# Fitting an antibody to a DUF1488 protein

How can a binder cover exposed hydrocarbon while satisfying the polar groups beside it? This site, on a DUF1488 domain-containing protein from Paraburkholderia, mixes aromatic and aliphatic side chains with charges and backbone groups that lose their water when covered.

Target sequence: MLINFPSGPAFWTTNRTIAFAAFVDGVEVICELSLEAIEEHFGASRSRRDSMIAAFDRHRSRIEAVAQRVIPQRLAAGRCPLFSRDFY

Starting antibody Fv: VH: QVHLQQSGAELLRPGTSVKMSCKASGYTFTKYSIGWTKQRPGHGLEWIGDIDTENGKTNYNEKFKGKATLTADKSSSTAYMQFSSLTSEDSAIYYCARSYKKGIFRGLMDYWGQGTSVTVSS VL: DIILTQDELSNPVTSGESVSISCRSSKSLLNSNELNKLNWFLQRPGQSPQLLIYLGLAHFSGVSDRFSGSGSGTDFTLEISRVKAEDVGVYYCQQSLQYPLTFGGGTKLEIK

Backbone model:
């Protein structure tokens, strides 16, 4: 399973997540990081989209490394949710 | 800083051709497509097509197929659009824009050039 | 081709008030990832279009929180709170779900 993360903006969703794209064997999937995870692990200044995206961007490498580990076991219907428990 | 610099205004006669340029800077030219949009006074915005700057693959709005020709030169980071058989209907401002090639962002035009004004006079 | 319809604003807007701009699509703009392929642009007088909102709700870099995108499928709204003089111009919605890419007819915002 070949996983890579393209350049492109992370963005806020209506599911109370920050989403970003990954490619899994050339097929695009959407990873969704819970706002809880961002607040607990990345020092986000809450309640603002800009603050949460900034926190994501500062820690993007670590978030993508976790996503790379989790995708093989959790990917379903082109989506991969990430939770606070994934960052312990 | 991403910047798209377009060529200057053109005054042309019906039946002739025009080729306009869009020079990109501040990013890796071949990582993105260049899209082109027509704006006539009072008619809003109309997408003409785009070109993958790495491999030259084009997508045209059927309305402009045969009318517009899109090309790109990697070595100069410049995209071109040529219009043939000009009529007064081609008088417009033409914009180039950087667009994404693939995925959920495909076709999103994030940074735009300043526009090239084309006037076709009888 | 996907047709996007934008309504005209009835009246010039008073500075400091909020305004809502609508965009209606002839076809659902949800893609296979359940993301809305709907973007919003502002064209200020004498300037080129600038991207404000993409994927129906995401802010492009540097775009003020006063702009808010909402809606899904076929009905979309751009809300502008505390309207300022710099917000004057024409607002376009644009779909990037399928080729050819298409724009709405534009909604002109004027301040009295």
């Amino acid at each position: 399973m070949l996983i890579n993360f393209p350049s492109g903006p992370a963005f806020w969703t209506t599911n109370r997540t920050i989403a970003f794209a990954a490619f899994v064997d050339g097929v695009e999937v959407i990873c969704e990081l819970s706002l809880e995870a961002i607040e607990e692990h990345f020092g986000a200044s809450r309640s603002r989209r800009d603050s949460m995206i900034a926190a994501f961007d500062r820690h993007r490498s670590r978030i993508e490394a976790v996503a790379q580990r989790v995708i093989p076991q959790r990917l379903a219907a082109g989506r991969c949710p990430l939770f606070s428990r994934d960052f312990y | 800083q991403v910047h798209l610099q377009q060529s200057g205004a053109e005054l042309l006669r019906p039946g002739t051709s025009v080729k306009m340029s869009c020079k990109a800077s501040g990013y890796t030219f071949t990582k993105y497509s260049i899209g082109w949009t027509k704006q006539r006074p009072g008619h809003g915005l109309e997408w003409i097509g785009d070109i993958d700057t790495e491999n030259g693959k084009t997508n045209y709005n059927e309305k402009f197929k045969g009318k517009a020709t899109l090309t790109a030169d990697k070595s100069s980071s410049t995209a071109y659009m040529q219009f043939s058989s000009l009529t007064s209907e081609d008088s417009a401002i033409y914009y180039c824009a950087r667009s994404y090639k693939k995925g959920i962002f495909r076709g999103l035009m994030d940074y735009w050039g300043q526009g090239t004004s084309v006037t076709v006079s009888s | 081709d996907i047709i996007l319809t934008q309504d005209e604003l009835s009246n010039p807007v008073t500075s400091g008030e909020s305004v809502s701009i609508s965009c209606r699509s002839s076809k659902s703009l949800l893609n296979s990832n359940e993301l809305n392929k709907l973007n919003w642009f502002l064209q200020r007088p004498g300037q080129s279009p600038q991207l404000l909102i993409y994927l129906g709700l995401a802010h492009f870099s540097g775009v003020s929180d006063r702009f808010s995108g909402s809606g899904s499928g076929t009905d979309f709204t751009l809300e502008i709170s505390r309207v300022k003089a710099e917000d004057v111009g024409v607002y376009y919605c644009q779909q990037s779900l399928q080729y050819p890419l298409t724009f709405g007819g534009g909604t002109k915002l004027e301040i009295k």

All structures and outcomes here are computed, and none is measured. Numbering is sequential along each chain. Antibody residues are marked VH or VL, and unmarked residues are the target's. Each trial modifies the reference, the best design so far.

## CDR-H3 and its neighbours

Trial 1. VH Tyr100 grazes Pro9, and VH Ile104 lies against Phe11, Glu28 and Ile30. VL Asn33 touches Ile30 and makes a backbone hydrogen bond to Arg79. What do VH Y100F, VH I104M and VL N33S do together?

Result: They are predicted to impair binding greatly. No reliable complex emerges, so the responsible substitution cannot be identified.

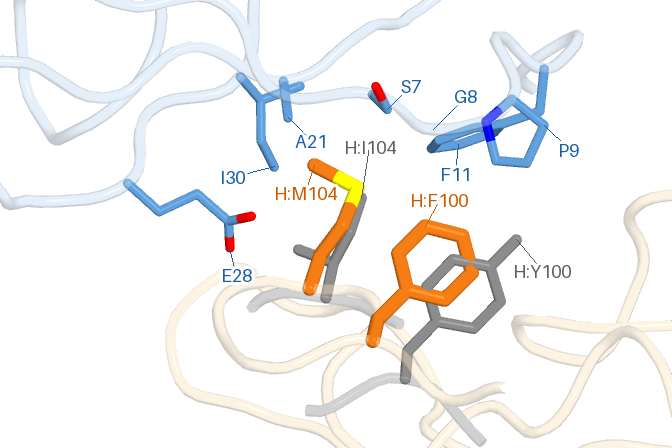
VH I104M and Y100F near Pro9, Phe11, Glu28 and Ile30, with old side chains gray, new ones orange and target residues blue. Throughout, dashed lines are the polar contacts of just the one model drawn; the description keeps to bonds found in a majority of the models.

Trial 2. VH Lys102 has no lasting contact with the target. What follows from reversing its charge with VH K102E?

Result: The variant is predicted to bind better and becomes the reference. VH Glu102 rests against Phe23. No salt bridge appears, so the gain may come from this packing or from the changed overall charge.

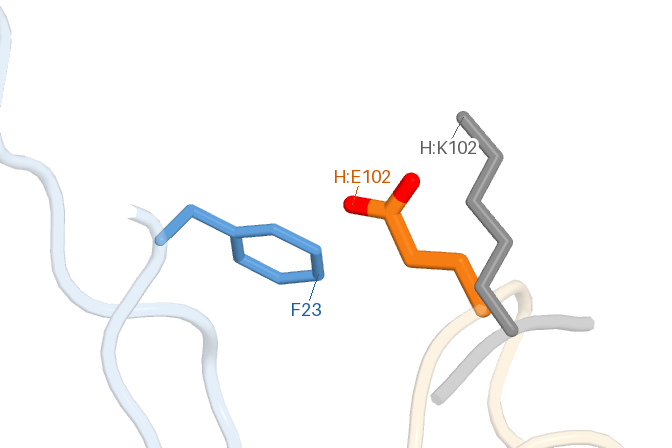
VH K102E beside Phe23.

Trial 3. VH Tyr32 brushes Ser7, while VH Tyr100 now covers Gly8 and Pro9. How do the amides of VH Y32N and VH Y100Q compare?

Result: A much weaker binder is expected, with no dependable binding geometry. Amides may be poor replacements for broad rings against this loop, though either substitution could be responsible.

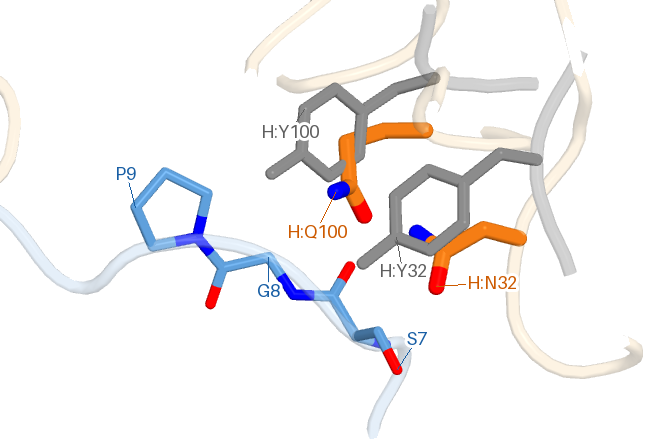
VH Y100Q and Y32N by Ser7, Gly8 and Pro9.

## CDR-L1 and the surface around Pro9

Trial 4. VL Asn33 meets Ile30 and Arg79, and VL His59 leans on Arg49. What happens with VL N33L and VL H59F?

Result: The pair is predicted to improve binding and is carried forward. VL Leu33 adds contact with Glu28 while keeping Ile30 and the backbone bond to Arg79. VL Phe59 stays against Arg49. Leucine plausibly suits the nonpolar Ile30, and a phenyl ring can stack on arginine, but their contributions are not separated.

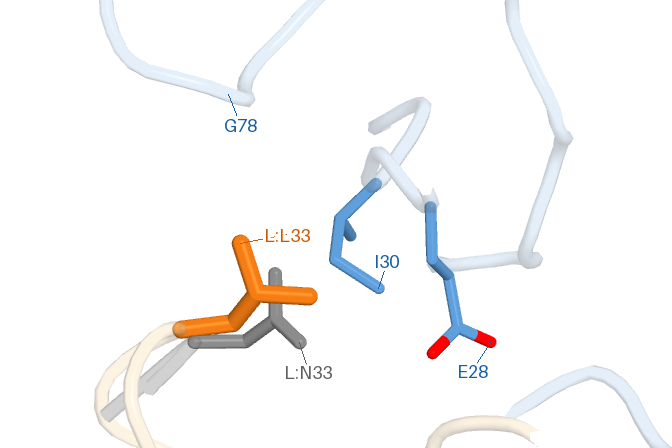
VL N33L near Glu28, Ile30 and Gly78.

Trial 5. VH Phe105 spans Gly8, Pro9 and Phe11, and VH Tyr32 skims Ser7. What is the effect of VH Y32S with VH F105L?

Result: Binding is predicted to be far worse, and the antibody cannot be placed with confidence. Losing the flat face of VH Phe105 is one possible cause.

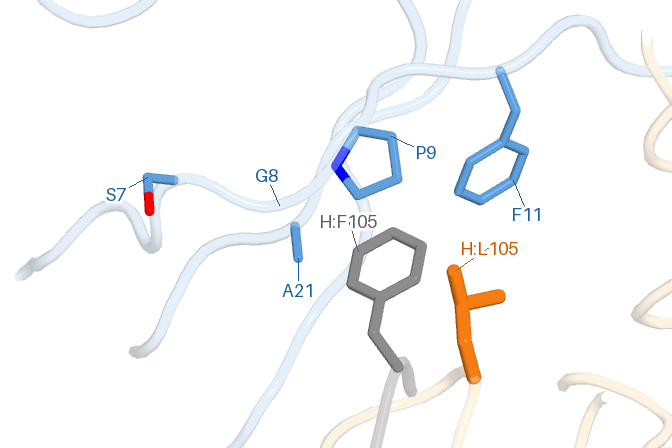
VH F105L near Gly8, Pro9 and Phe11.

Trial 6. VL Leu55 also touches Phe11. What if VL L55F and VH Y32R accompany VH F105L?

Result: This too is expected to be a far weaker binder, again without a credible complex. A ring at VL 55 does not rescue the combination.

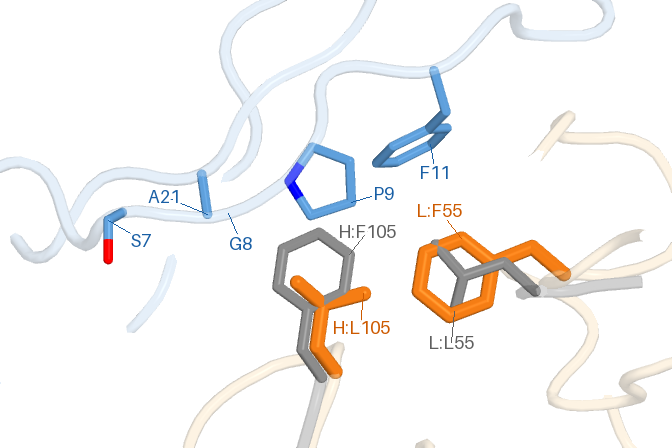
VH F105L and VL L55F around Pro9 and Phe11.

Trial 7. VH Tyr100 lines Ser7 through Pro9, and VH Gly103 lightly meets Phe23 and Glu28. Framework residue VL Tyr54 contacts Pro9 and Phe11 and hydrogen-bonds to the Ala10 backbone. How do VH Y100S, VH G103N and VL Y54K fare?

Result: They are predicted to impair binding severely, leaving the arrangement uncertain. Removing both rings from Pro9 may be costly, since proline stacks well on aromatic faces.

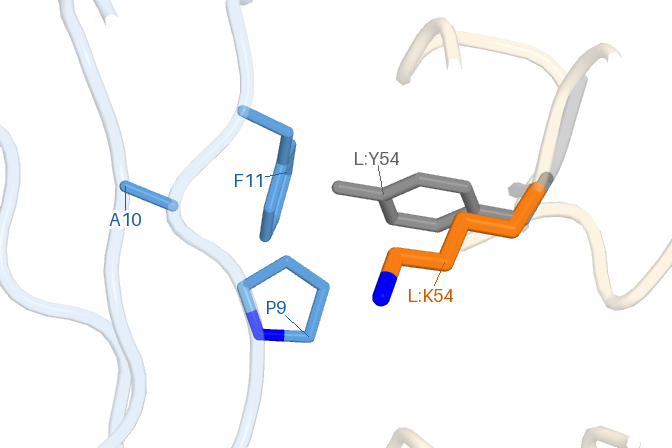
VL Y54K, laid onto the earlier design's pose, near Pro9, Ala10 and Phe11.

Trial 8. VL Leu33 touches Glu28 and Ile30, VL Leu35 touches Phe11 and Ile30, and VH Tyr32 borders Ser7. What comes of VH Y32Q, VL L33I and VL L35F?

Result: The variant is predicted to bind worse. VL Phe35 additionally reaches Arg79, and VH Gln32 still grazes Ser7, but VL Ile33 loses Glu28 and VH Tyr100 loses Ser7. Those losses may outweigh the added contact.

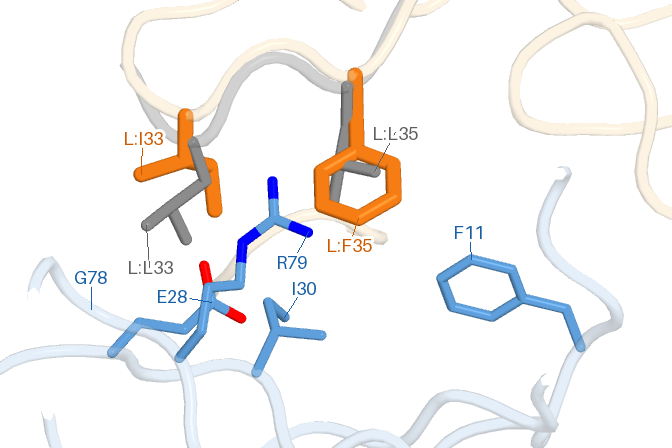
VL L33I and L35F among Phe11, Glu28, Ile30 and Arg79.

Trial 9. With VH Phe105 over Gly8, Pro9 and Phe11, what does VH F105I do alone?

Result: It is predicted to impair binding greatly, and no trustworthy complex forms. This isolated substitution suggests that hydrophobicity is insufficient here and that the ring's shape matters.

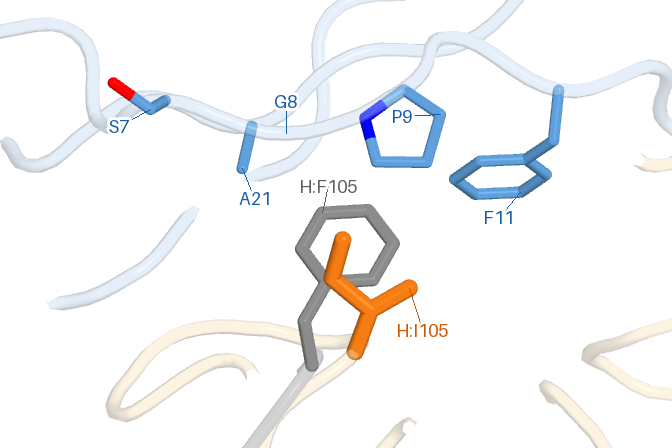
VH F105I beside Gly8, Pro9 and Phe11.

## In and around CDR-L2

Trial 10. Neither VL Phe60 nor VL Leu97, in CDR-L3, consistently touches the target. Do VL F60A and VL L97Q matter?

Result: The design is expected to be a stronger binder and becomes the reference. Neither new residue engages the target, so contacts do not explain the gain.

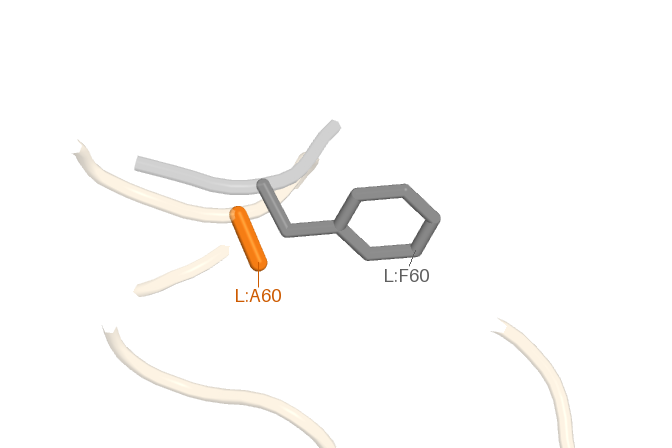
VL F60A, with no target residue close enough to draw.

Trial 11. VL Leu55 meets Phe11, VL Leu57 skims Trp12 and Thr14, and VL Phe59 rests on Arg49. What do VL L55G, VL L57M and VL F59V bring?

Result: Binding is predicted to be much worse. VL Met57 settles against Thr13 and Thr14, and VH Glu102 gains Pro6. However, VL Gly55 and VL Val59 disengage, and VL Tyr54 loses Phe11. Uncovering Phe11 and Arg49 probably costs more than the new contacts return.

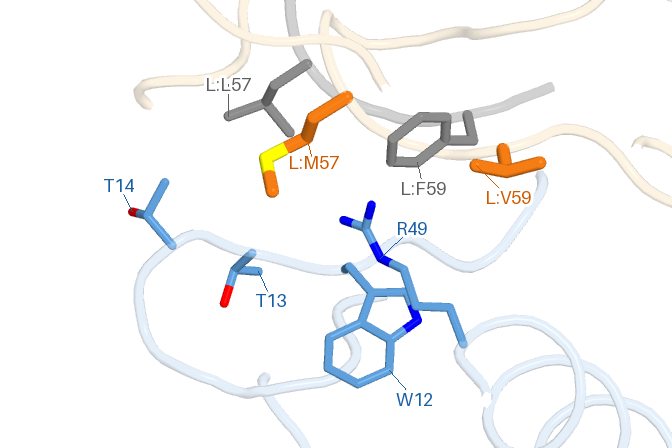
VL L57M and F59V near Trp12, Thr13, Thr14 and Arg49.

Trial 12. VH Ile104 and VL Leu55 both contact Phe11. How does methionine serve in VH I104M and VL L55M?

Result: A far weaker binder is expected. VL Met55 keeps Phe11, while VH Met104 trades it for Ala21 and retains Glu28 and Ile30. Flexible methionines may fit around Phe11 less snugly than the branched originals.

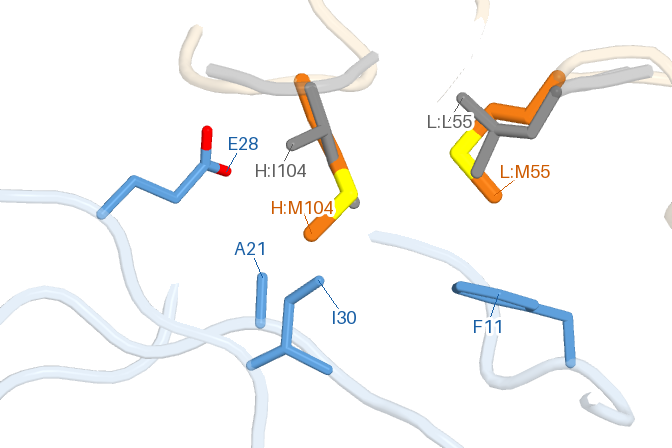
VH I104M and VL L55M with Phe11, Ala21, Glu28 and Ile30.

Trial 13. VL Tyr54 lies against Pro9 and Phe11, and VL Phe59 against Arg49. What changes with VL Y54W and VL F59M?

Result: The pair is predicted to impair binding. VL Trp54 keeps the same partners, but VL Met59 only brushes Arg49, suggesting a cost from losing the ring there.

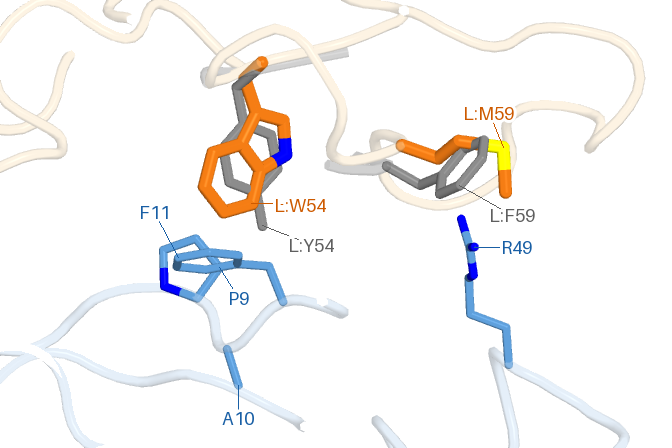
VL Y54W and F59M near Pro9, Phe11 and Arg49.

Trial 14. VH Lys31 just reaches Ser7. What if VH K31S and VL F59G join VL Y54W?

Result: This variant is predicted to bind far worse. VL Trp54 adds Ala10, but VH Ser31 loses touch, VL Gly59 hardly meets Arg49, and VH Ile104 leaves Ile30. Reduced cover of Arg49 may again contribute.

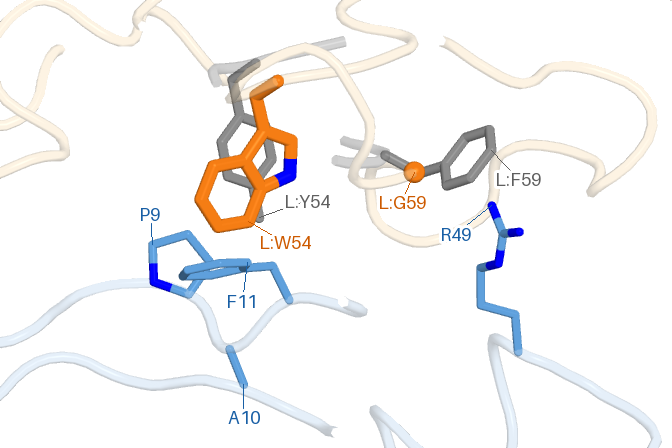
VL Y54W and F59G near Pro9, Ala10, Phe11 and Arg49.

## The strands bearing Phe11 and Ile30

Trial 15. VH Gly103 grazes Phe23 and Glu28. VH Ile104 and VL Leu33 both cover Glu28 and Ile30, with VH Ile104 also on Phe11. What do VH G103T, VH I104V and VL L33Q do?

Result: They are predicted to impair binding greatly. VH Thr103 contacts Pro6, Ala21 and Phe23, VH Glu102 gains Pro6, and VL Gln33 hydrogen-bonds to the Glu28 backbone. Yet VH Val104 keeps only its backbone bond to Glu28. Its lost packing may outweigh these additions.

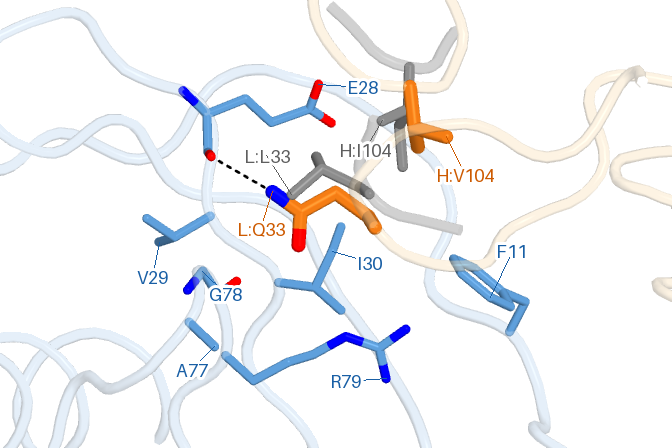
VL L33Q and VH I104V near Phe11, Glu28, Ile30 and Arg79.

Trial 16. VL Leu35 now contacts Ile30, and VL Leu57 skirts Trp12 and Thr14. What follows from VL L35R and VL L57I?

Result: The design is expected to be a much weaker binder. VL Ile57 remains marginal. VL Arg35 forms a salt bridge with Glu32 but leaves Ile30, as does VH Ile104, and VL Leu33 loses its bond to Arg79. The ion pair seemingly cannot repay this disruption.

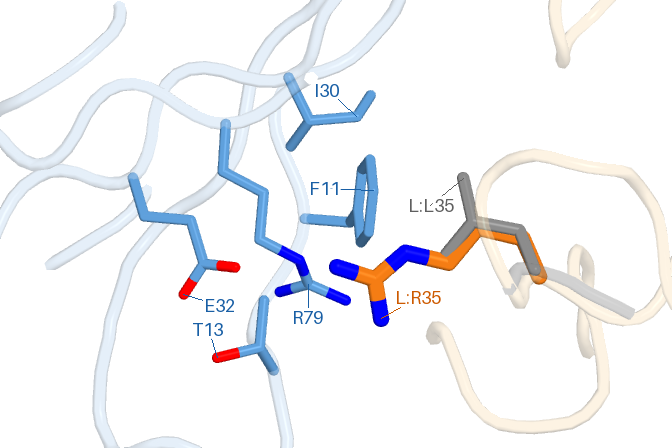
VL L35R among Phe11, Ile30, Glu32 and Arg79.

Trial 17. VH Thr53 has no persistent target contact, while VL Leu35 meets Ile30 and VL Leu57 skirts Trp12 and Thr14. How do VH T53A, VL L35F and VL L57F fare?

Result: They are predicted to improve binding and are carried forward. Both new rings contact Phe11, with VL Phe35 keeping Ile30, while VH Ala53 stays clear. VH Tyr32 settles onto Ser7 and VH Glu102 gains Pro6, although VH Ile104 loses Ile30. Aromatic enclosure of Phe11 is a plausible reason, but VL L35F also appears in trial 8, so it is no guarantee.

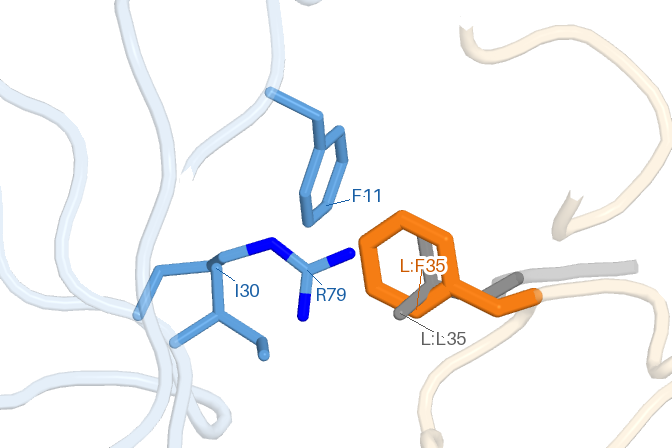
VL L35F beside Phe11, Ile30 and Arg79.

Trial 18. VH Phe105 covers Gly8, Pro9 and Phe11, VL Leu33 covers Glu28 and Ile30, and VL Phe35 covers Phe11 and Ile30. What do VH F105W, VL L33K and VL F35I do?

Result: Binding is predicted to be far worse. VH Trp105 adds Phe20, Ala21 and a hydrogen bond to the Pro9 backbone, VL Ile35 keeps its partners, and VH Ile104 regains Ile30. However, VL Lys33 loses Glu28, VL Phe57 loses Phe11, and VL Val63 loses its backbone bond to Arg49. The bulkier ring may shift the interface, or lysine may sit poorly near Arg79.

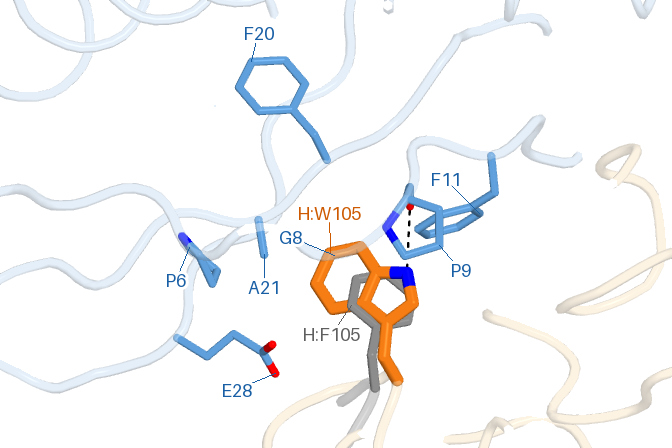
VH F105W among Gly8, Pro9, Phe11, Phe20 and Ala21.

## The assembled interface

The best design comes from trial 17 and is predicted to bind far better than the start, with a confidently modelled interface. It carries VH T53A and K102E, plus VL N33L, L35F, L57F, H59F, F60A and L97Q.

Final sequence: VH: QVHLQQSGAELLRPGTSVKMSCKASGYTFTKYSIGWTKQRPGHGLEWIGDIDAENGKTNYNEKFKGKATLTADKSSSTAYMQFSSLTSEDSAIYYCARSYKEGIFRGLMDYWGQGTSVTVSS VL: DIILTQDELSNPVTSGESVSISCRSSKSLLNSLEFNKLNWFLQRPGQSPQLLIYLGFAFASGVSDRFSGSGSGTDFTLEISRVKAEDVGVYYCQQSQQYPLTFGGGTKLEIK

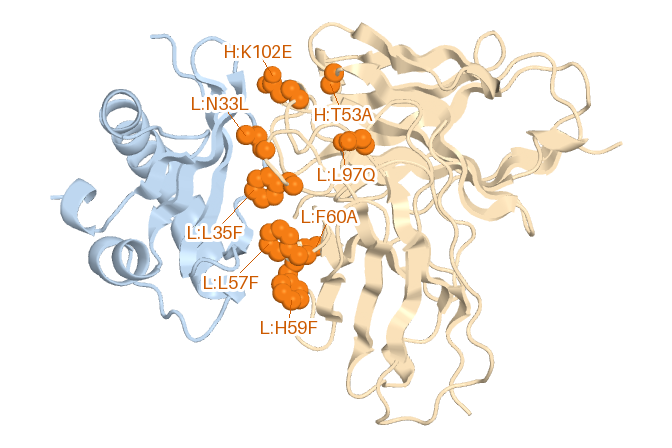
The final complex, with the target pale blue, the binder pale orange and side chains that differ from the start as orange spheres.

The predictions favor a nonpolar enclosure for Phe11, built from VH Ile104 and Phe105 with VL Phe35, Tyr54, Leu55, Phe57 and Ala58. Along Ser7 to Pro9 they favor aromatic faces: VH Tyr32, Tyr100 and Phe105, and VL Tyr54. VH Glu102 suits the edge by Pro6 and Phe23.

VL Leu33 and Phe35 provide hydrophobic cover for Ile30, while backbone hydrogen bonds join VH Ile104 to Glu28 and VL Leu33 to Arg79. At Arg49, the favored arrangement combines the VL Phe59 ring, a backbone bond from VL Val63 and a salt bridge from VL Asp65.

The predictions argue against replacing the rings around Pro9 and Arg49, shrinking the side chains on Phe11, or trading nonpolar packing for a new polar bond. Apart from VH K102E and F105I, substitutions are tested only in groups, so most single-position preferences remain inferences.